Engineer: The target is bacterioferritin, a bacterial iron-storage protein: MKAKEGVLDILNNVLVSELTAVHQYLLHAALCKHWGYNRLHEHFSHLAQEEVSHSSGLIDHILYLGGAPEIDHLDEVAAGKKVSDLLEADLAFERDDADVLRDGIAHCTKVGDFTTRHRLEEMIVDTEEHIDWFETQLCTIKQVGLERYLAEQIHSEKP

The starting design is this minibinder: SKRAEGIRQSIRYMKKIIRAEMGDGFGDEFEAVLKAHDEDSDDVDELLAMFLELLAVLQRMLSR

Co-folded model of the target and the binder:
């Protein structure tokens, strides 16, 4: 299959972001586990798994369009000293990713690439769910305080 | 080449991630990927194939 103008560049920009997310969420999962917040550890691990799936799908689609996946660069990974720092950095990251996806969807619509648009639309649904989750956590921290929020994060939801 | 070296760096990062996440059931699978591929190759397609297999190992580890 042959890519329409600008589509491979969009896909590779998204791919860099998704691979960066894998690294960032695994770091944040490890930090939360180290601090004893097992519920957060599990959630960040789940987020990392979703980003691995997105990365694999993007690579396959780039190859389908006859392009070369650009896996030779990552963006800077955010780190922090406390849970609220991690959540704020991750929310900002997801918001930036949503903007890239929106621009890509608009471009795919303009050039008539509807199979790429569909894939990006599936991804932005997940990205918006992530944003909602991060916003909710930060809102909860604001309402109950960081210490009370963190006390609920020590114990896993799983048996 | 520059592109091959960039992909080798991504392979090294992926190996570090996998080693950090590795459980008992994945050591053999990980080692099999390392043996099947030449990380020092200048063949971009070979390096990409290696990266994709490492990504698949990571995906299975995270899904358990």
């Amino acid at each position: 299959m042959k890519a329409k103008e600008g589509v491979l560049d969009i896909l590779n920009n998204v791919l860099v972001s998704e691979l960066t997310a894998v690294h960032q969420y695994l770091l944040h999962a490890a930090l939360c586990k180290h601090w004893g917040y097992n519920r957060l550890h599990e959630h960040f691990s789940h987020l990392a798994q979703e980003e691995v799936s997105h990365s694999s799908g993007l690579i396959d689609h780039i190859l389908y369009l006859g392009g070369a996946p650009e896996i030779d660069h990552l963006d800077e990974v955010a780190a922090g000293k406390k849970v609220s720092d991690l959540l704020e950095a991750d929310l900002a990251f997801e918001r930036d990713d949503a903007d890239v996806l929106r621009d890509g969807i608009a471009h795919c619509t303009k050039v008539g690439d509807f199979t790429t648009r569909h894939r990006l639309e599936e991804m932005i649904v997940d990205t918006e769910e992530h944003i909602d989750w991060f916003e909710t956590q930060l809102c909860t921290i604001k309402q109950v305080g960081l210490e009370r929020y963190l006390a609920e994060q020590i114990h896993s939801e799983k048996p | 080449s520059k592109r091959a070296e960039g992909i080798r760096q991504s392979i090294r990062y992926m190996k570090k991630i996998i080693r950090a996440e590795m459980g008992d059931g994945f050591g053999d699978e990980f080692e099999a990927v390392l043996k099947a591929h030449d990380e020092d190759s200048d063949d971009v397609d070979e390096l990409l194939a290696m990266f994709l297999e490492l990504l698949a190992v990571l995906q299975r580890m995270l899904s358990r």

How does it sit?

Analyst: Helices 1 and 3 of the binder lie against target helices and a neighbouring loop. On helix 1, R3, I7, S10 and Y13 meet the target loop from P69 to L74, while I17 and E21 reach target L26. Helix 3 runs from L48, beside target P69 and I71, to L62, beside target L26, A48 and Q49. Every structure and binding effect here is computed, not measured.

Engineer: What happens with I7L and L55N together?

Analyst: The mutant ranks far lower than the start, which remains the running best. Binder I7 originally rests against target I71 and D72, and binder L55 against target V52 and S56. The mutant has no reliable placement. A polar amide may suit the leucine's site poorly, but either mutation could be responsible.

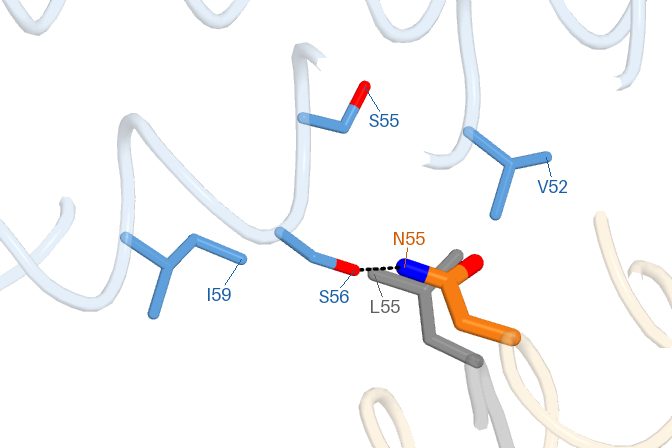
L55N near target V52, S55, S56 and I59, with the old side chain gray, the new one orange and target residues blue. These views use one predicted model apiece and draw its polar contacts as dashes; a bond that most other predictions lack is treated as absent in the text.

Engineer: And M14F, in helix 1?

Analyst: It outperforms the start in silico and becomes the running best. The methionine has no consistent partner, whereas phenylalanine reaches target L19 and V22. Binder F51 also gains target I59, and binder L55 gains target L19. The rigid ring probably fills out a hydrophobic cluster shared by both helices.

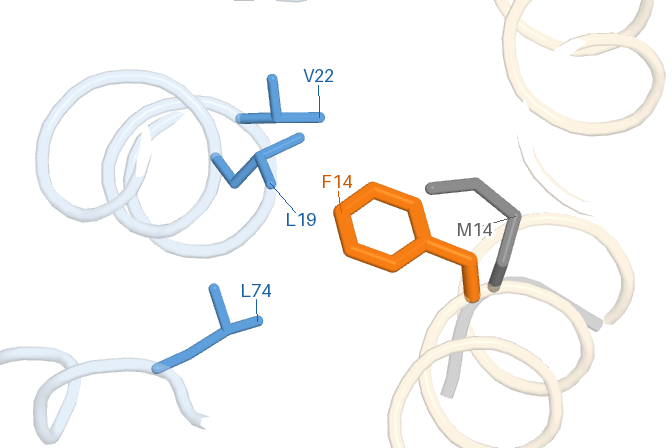
M14F with target L19, V22 and L74.

Engineer: How does R3Y with L58F fare?

Analyst: It scores far below the running best. Binder R3 normally hydrogen-bonds to the backbone of target P69, and binder L58 lies against target L26 and V52. With aromatic rings at both positions, no dependable binding mode emerges, so I can't apportion the loss.

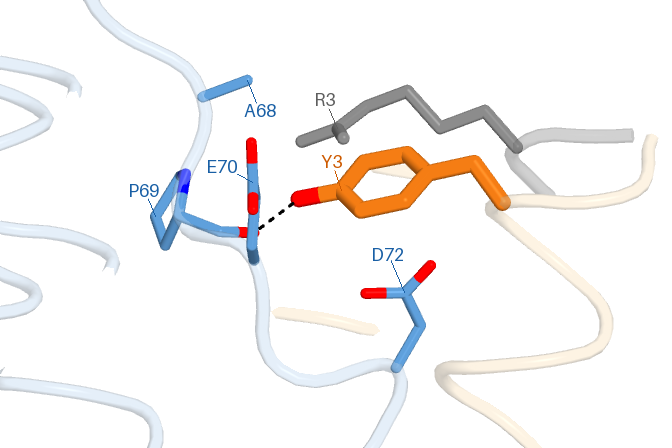
R3Y beside target A68, P69, E70 and D72.

Engineer: What about I7K with Q59I?

Analyst: The pair is predicted to be severely damaging. In the running best, binder I7 touches target I71 and binder Q59 touches target V52, while the mutant's position is uncertain. Putting a charge against an isoleucine is a plausible cost, though Q59I may contribute.

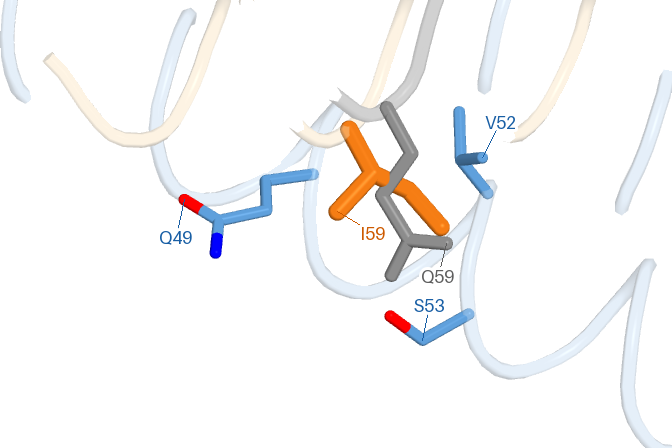
Q59I near target Q49, V52 and S53.

Engineer: Take Q9N with F14Y.

Analyst: This mutant ranks lower than the running best. Binder Q9 only grazes target D72, and N9 has no lasting contact. Tyrosine at 14 keeps target V22 and hydrogen-bonds to target H23, but leaves target L19, as does binder L55. The hydroxyl may draw the ring away from the hydrophobic cluster, although Q9N isn't tested separately.

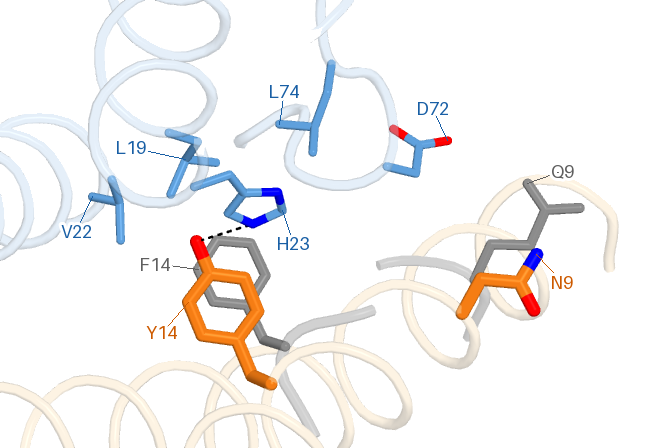
F14Y and Q9N with target L19, V22, H23, D72 and L74.

Engineer: What do L62F and S63N do at the end of helix 3?

Analyst: They are far inferior by the score. Binder L62 nestles among target L26, A48 and Q49, and binder S63 hydrogen-bonds to that same Q49. Both replacements are larger, and the mutant can't be placed with confidence. This pair alone doesn't show which one matters.

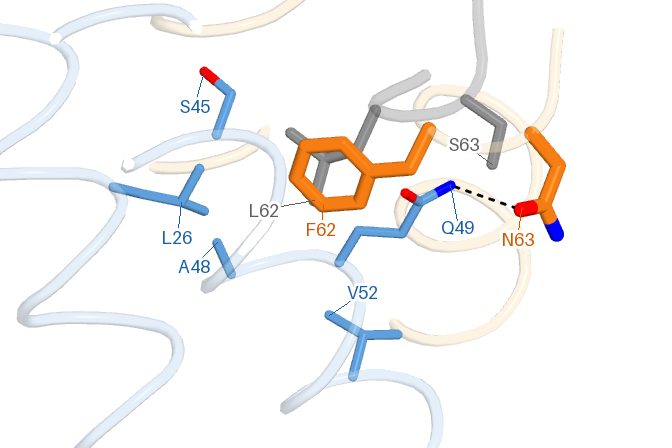
L62F and S63N near target L26, S45, A48, Q49 and V52.

Engineer: And R3W with F14M?

Analyst: The mutant underperforms heavily in silico and has no trustworthy docked structure. It replaces both the arginine that bonds to target P69's backbone and the ring that covers target L19 and V22. The starting design does dock with M14, which casts suspicion on the tryptophan, alone or in combination.

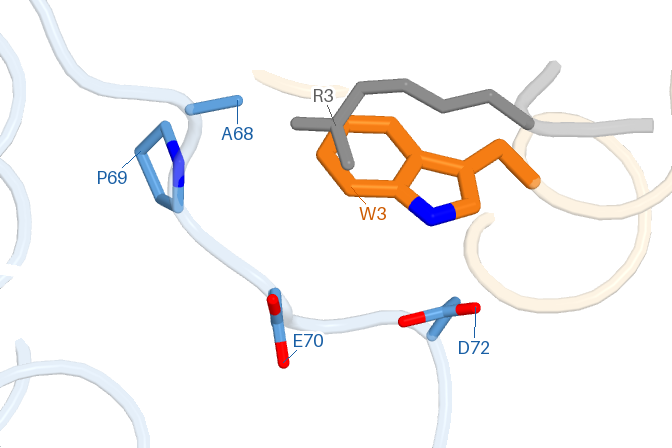
R3W beside target A68, P69, E70 and D72.

Engineer: What does L62F do alone?

Analyst: It ranks far lower than the running best, again without a credible placement. This mutation is therefore enough to upset the model without S63N. I infer that the space the leucine occupies by target L26, A48 and Q49 doesn't accommodate a broad, rigid ring.

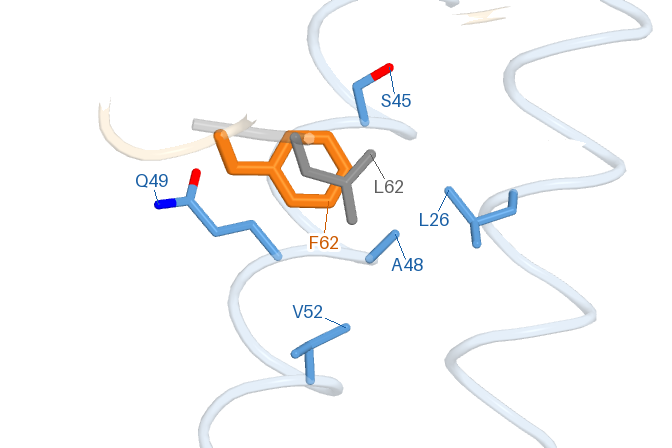
L62F with target L26, S45, A48, Q49 and V52.

Engineer: How about Y13R with K35E?

Analyst: This mutant scores above the running best and replaces it. Binder Y13 touches target H23 and L74 and hydrogen-bonds to the histidine, while R13 keeps only the touch on H23. Position 35, on binder helix 2, has no regular target partner before or after. The contacts don't explain the gain, and neither mutation can claim it alone.

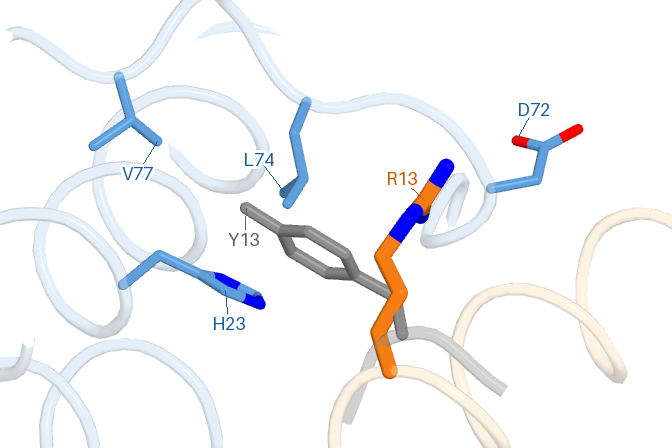
Y13R near target H23, D72, L74 and V77.

Engineer: Next is S10Q with E21S, both in helix 1.

Analyst: Together they underperform the running best in silico. Binder S10 hydrogen-bonds to the backbone of target I71. Glutamine loses that bond and lies against target D72 and L74 instead, perhaps because it is too long to make it. Position 21 only brushes target L26 either way, so the lost bond is the likelier cause.

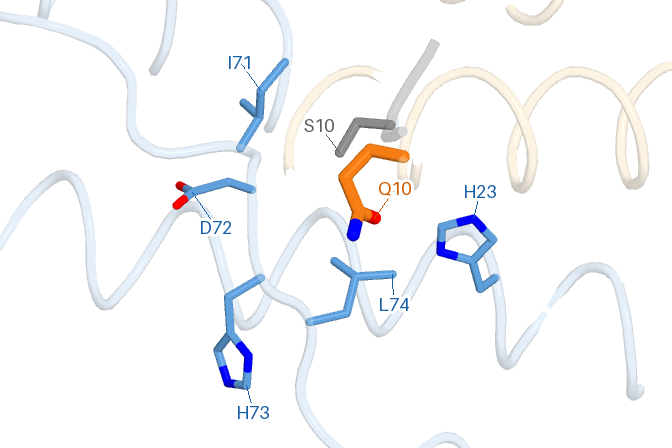
S10Q with target H23, I71, D72, H73 and L74.

Engineer: And S10F by itself?

Analyst: It is inferior by the score. The ring spreads across target L19, H23, I71, D72 and L74, but can't make the serine's backbone hydrogen bond. Elsewhere, binder E21 and L52 gain contacts while binder R13 and Q59 lose theirs. Broader coverage apparently doesn't compensate for the bond and the rearrangement.

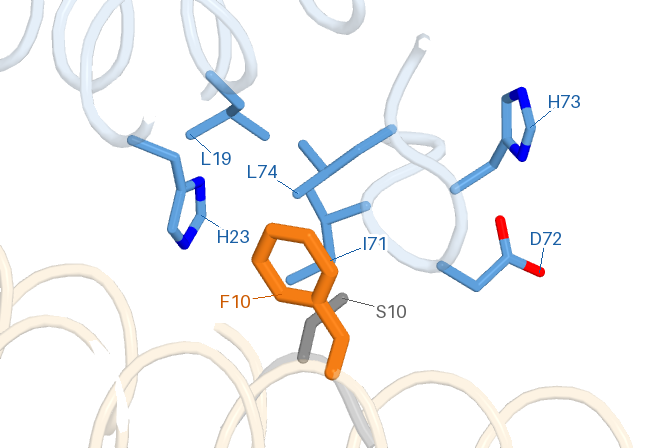
S10F with target L19, H23, I71, D72, H73 and L74.

Engineer: What about F51N, in helix 3?

Analyst: The prediction is that it is very damaging. Binder F51 bridges target L19, I59 and I71, all hydrophobic, and with asparagine no convincing complex forms in the model. A small polar side chain presumably leaves that patch uncovered and has nothing there to bond with.

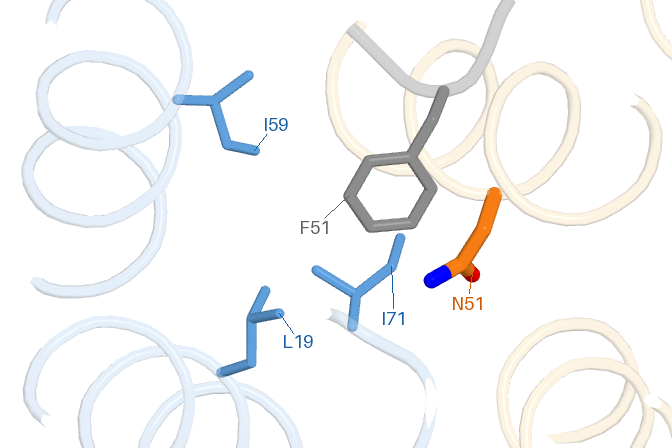
F51N near target L19, I59 and I71.

Engineer: How do A20L and L52M do?

Analyst: They rank higher, and both join the running best. Binder A20 has no stable contact, whereas leucine reaches target A30. Methionine at 52 keeps the leucine's partner, target I59. Binder I17 also gains target L26, and binder R13 trades target H23 for a hydrogen bond to the backbone of target D75. Extending the hydrophobic surface may help, but the credit belongs to the pair.

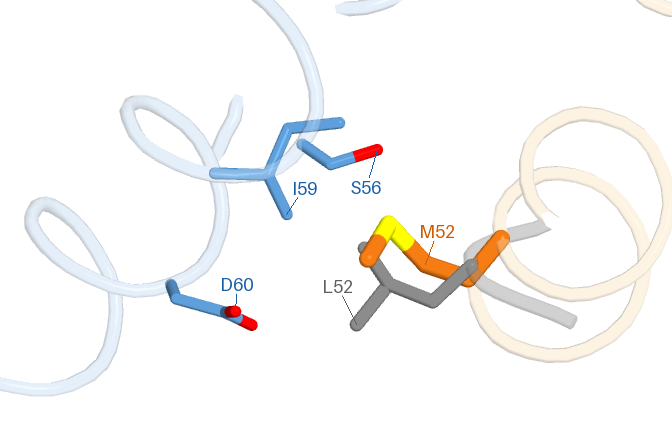
L52M with target S56, I59 and D60.

Engineer: Then F14M with F51L?

Analyst: That mutant scores far below the running best. Binder F14 covers target L19, V22 and L74, while methionine meets only target H23. Leucine at 51 loses target L19 and merely skims target I59 and I71. Binder S10's backbone bond and binder L20's contact disappear too. Both replacements are hydrophobic, so ring size and shape seem to matter, though their shares are unknown.

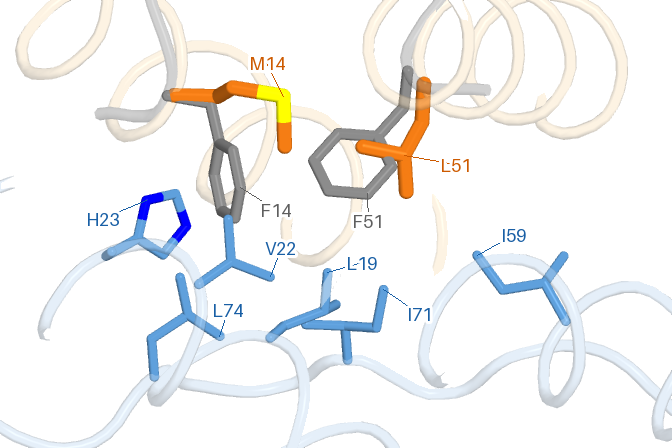
F51L and F14M with target L19, V22, H23, I59, I71 and L74.

Engineer: What of S10N with E21S?

Analyst: The combination is predicted to be advantageous and becomes the running best. Binder N10 preserves the hydrogen bond to target I71's backbone and adds contact with target L74. Binder S21 gives up the glutamate's bond to target H41 and hardly meets target L26. Since E21S also appears in the lower-ranking S10Q mutant, asparagine looks the likelier contributor, but the backgrounds differ.

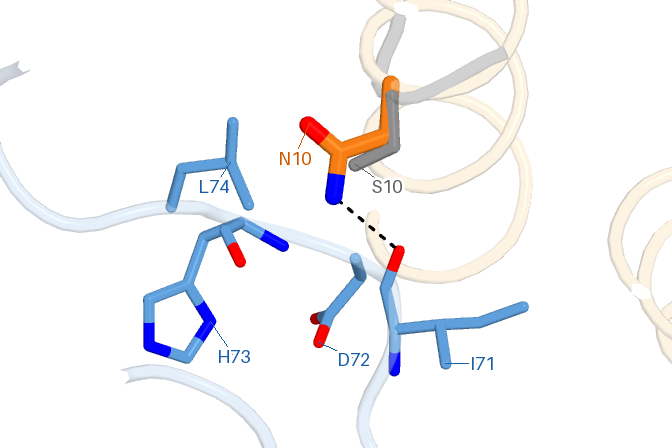
S10N beside target I71, D72, H73 and L74.

Engineer: And I7M with L55N?

Analyst: This mutant is greatly inferior by the score. Binder M7 keeps the isoleucine's partners, target I71 and D72. Binder N55 exchanges the leucine's contact with target L19 for a hydrogen bond to target S55. Both L55N mutants do badly, suggesting that this site needs hydrophobic contact, but each also changes position 7.

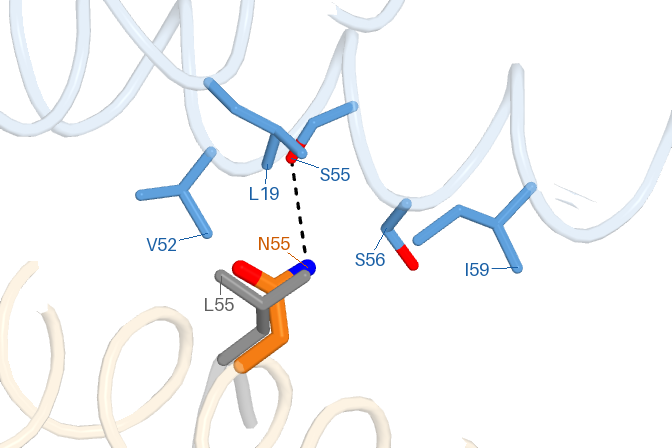
L55N with target L19, V52, S55, S56 and I59.

Engineer: How does L48Y with L62V compare?

Analyst: It underperforms by a wide margin in silico. Binder Y48 retains target P69 and I71. The shorter V62 keeps target Q49 and picks up target V52, but loses target L26 and A48. Binder S63's hydrogen bond and binder L55's contact with target L19 also go. Valine may lack the necessary reach, though the tyrosine isn't cleared.

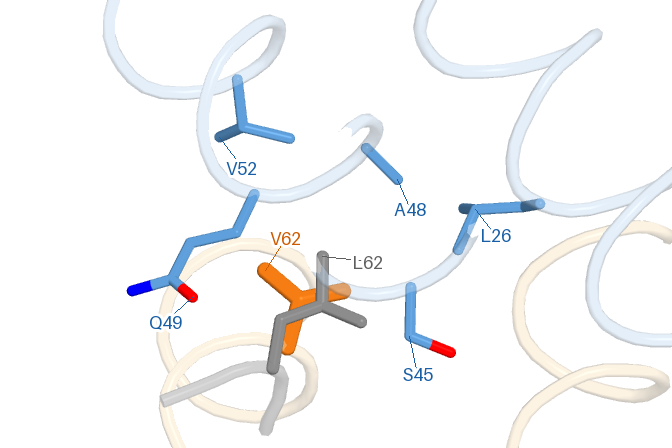
L62V near target L26, S45, A48, Q49 and V52.

Engineer: Consider N10S with L62K.

Analyst: These rank lower than the running best. Binder S10 still bonds to target I71's backbone but no longer touches target L74. Binder K62 holds none of the leucine's contacts, and binder S63 loses its bond to target Q49, although binder L58's backbone gains one. The charged lysine probably prefers solvent, and either mutation could account for the drop.

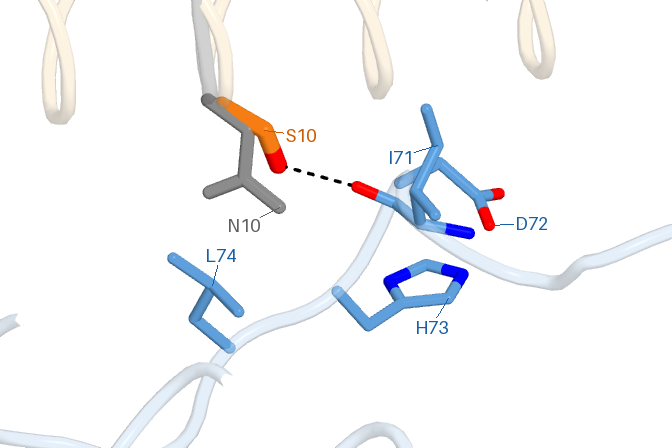
N10S beside target I71, D72, H73 and L74.

Engineer: And M52F?

Analyst: It scores below the running best. Phenylalanine keeps the methionine's contact with target I59 and adds target P69, but binder L48 loses that proline. The ring may be displacing a neighbour, where leucine or methionine leaves it room.

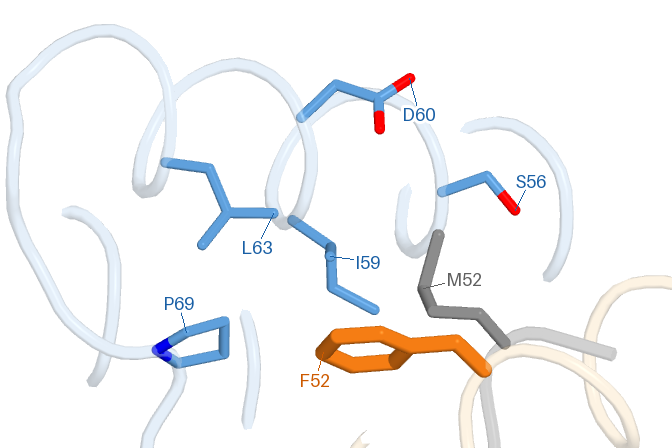
M52F with target S56, I59, D60, L63 and P69.

Engineer: Which design comes out on top overall?

Analyst: The one carrying S10N, Y13R, M14F, A20L, E21S, K35E and L52M. It ranks far higher than the start, and its interface is confidently predicted. Its sequence is: SKRAEGIRQNIRRFKKIIRLSMGDGFGDEFEAVLEAHDEDSDDVDELLAMFMELLAVLQRMLSR

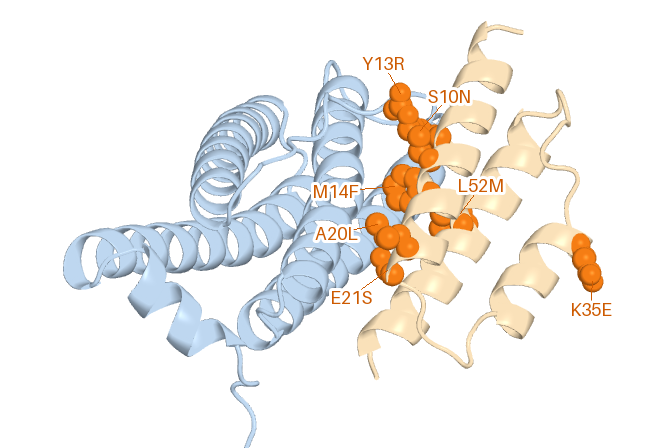
The final complex, with the target pale blue, the binder pale orange and side chains that differ from the start as orange spheres.

Engineer: So what does this target want from a binder?

Analyst: The predictions favor a hydrophobic centre, with binder F14 and F51 covering target L19, V22, I71 and L74, and binder L55 also meeting target L19. Around it, they favor aliphatic side chains: binder I7 and L48 at the target loop, I17 and L58 against target L26, and L20 reaching target A30. Methionine suits binder position 52, beside target I59. At binder position 62, leucine appears to have the size and shape for target L26, A48 and Q49.

For polar contacts, they favor a short side chain at binder position 10, asparagine in the best design, that hydrogen-bonds to target I71's backbone. Binder R3 bonds to target P69's backbone, and binder S63 to target Q49.

The clearest things to avoid are phenylalanine at binder positions 10, 52 or 62 and asparagine at 51. Paired mutations also argue, less firmly, against aromatics at 3, replacing F14, and polar or charged residues at 7, 55 or 62. Extra contacts or a new hydrogen bond tend not to improve predicted binding when they come at the cost of the hydrophobic centre or the bond to target I71.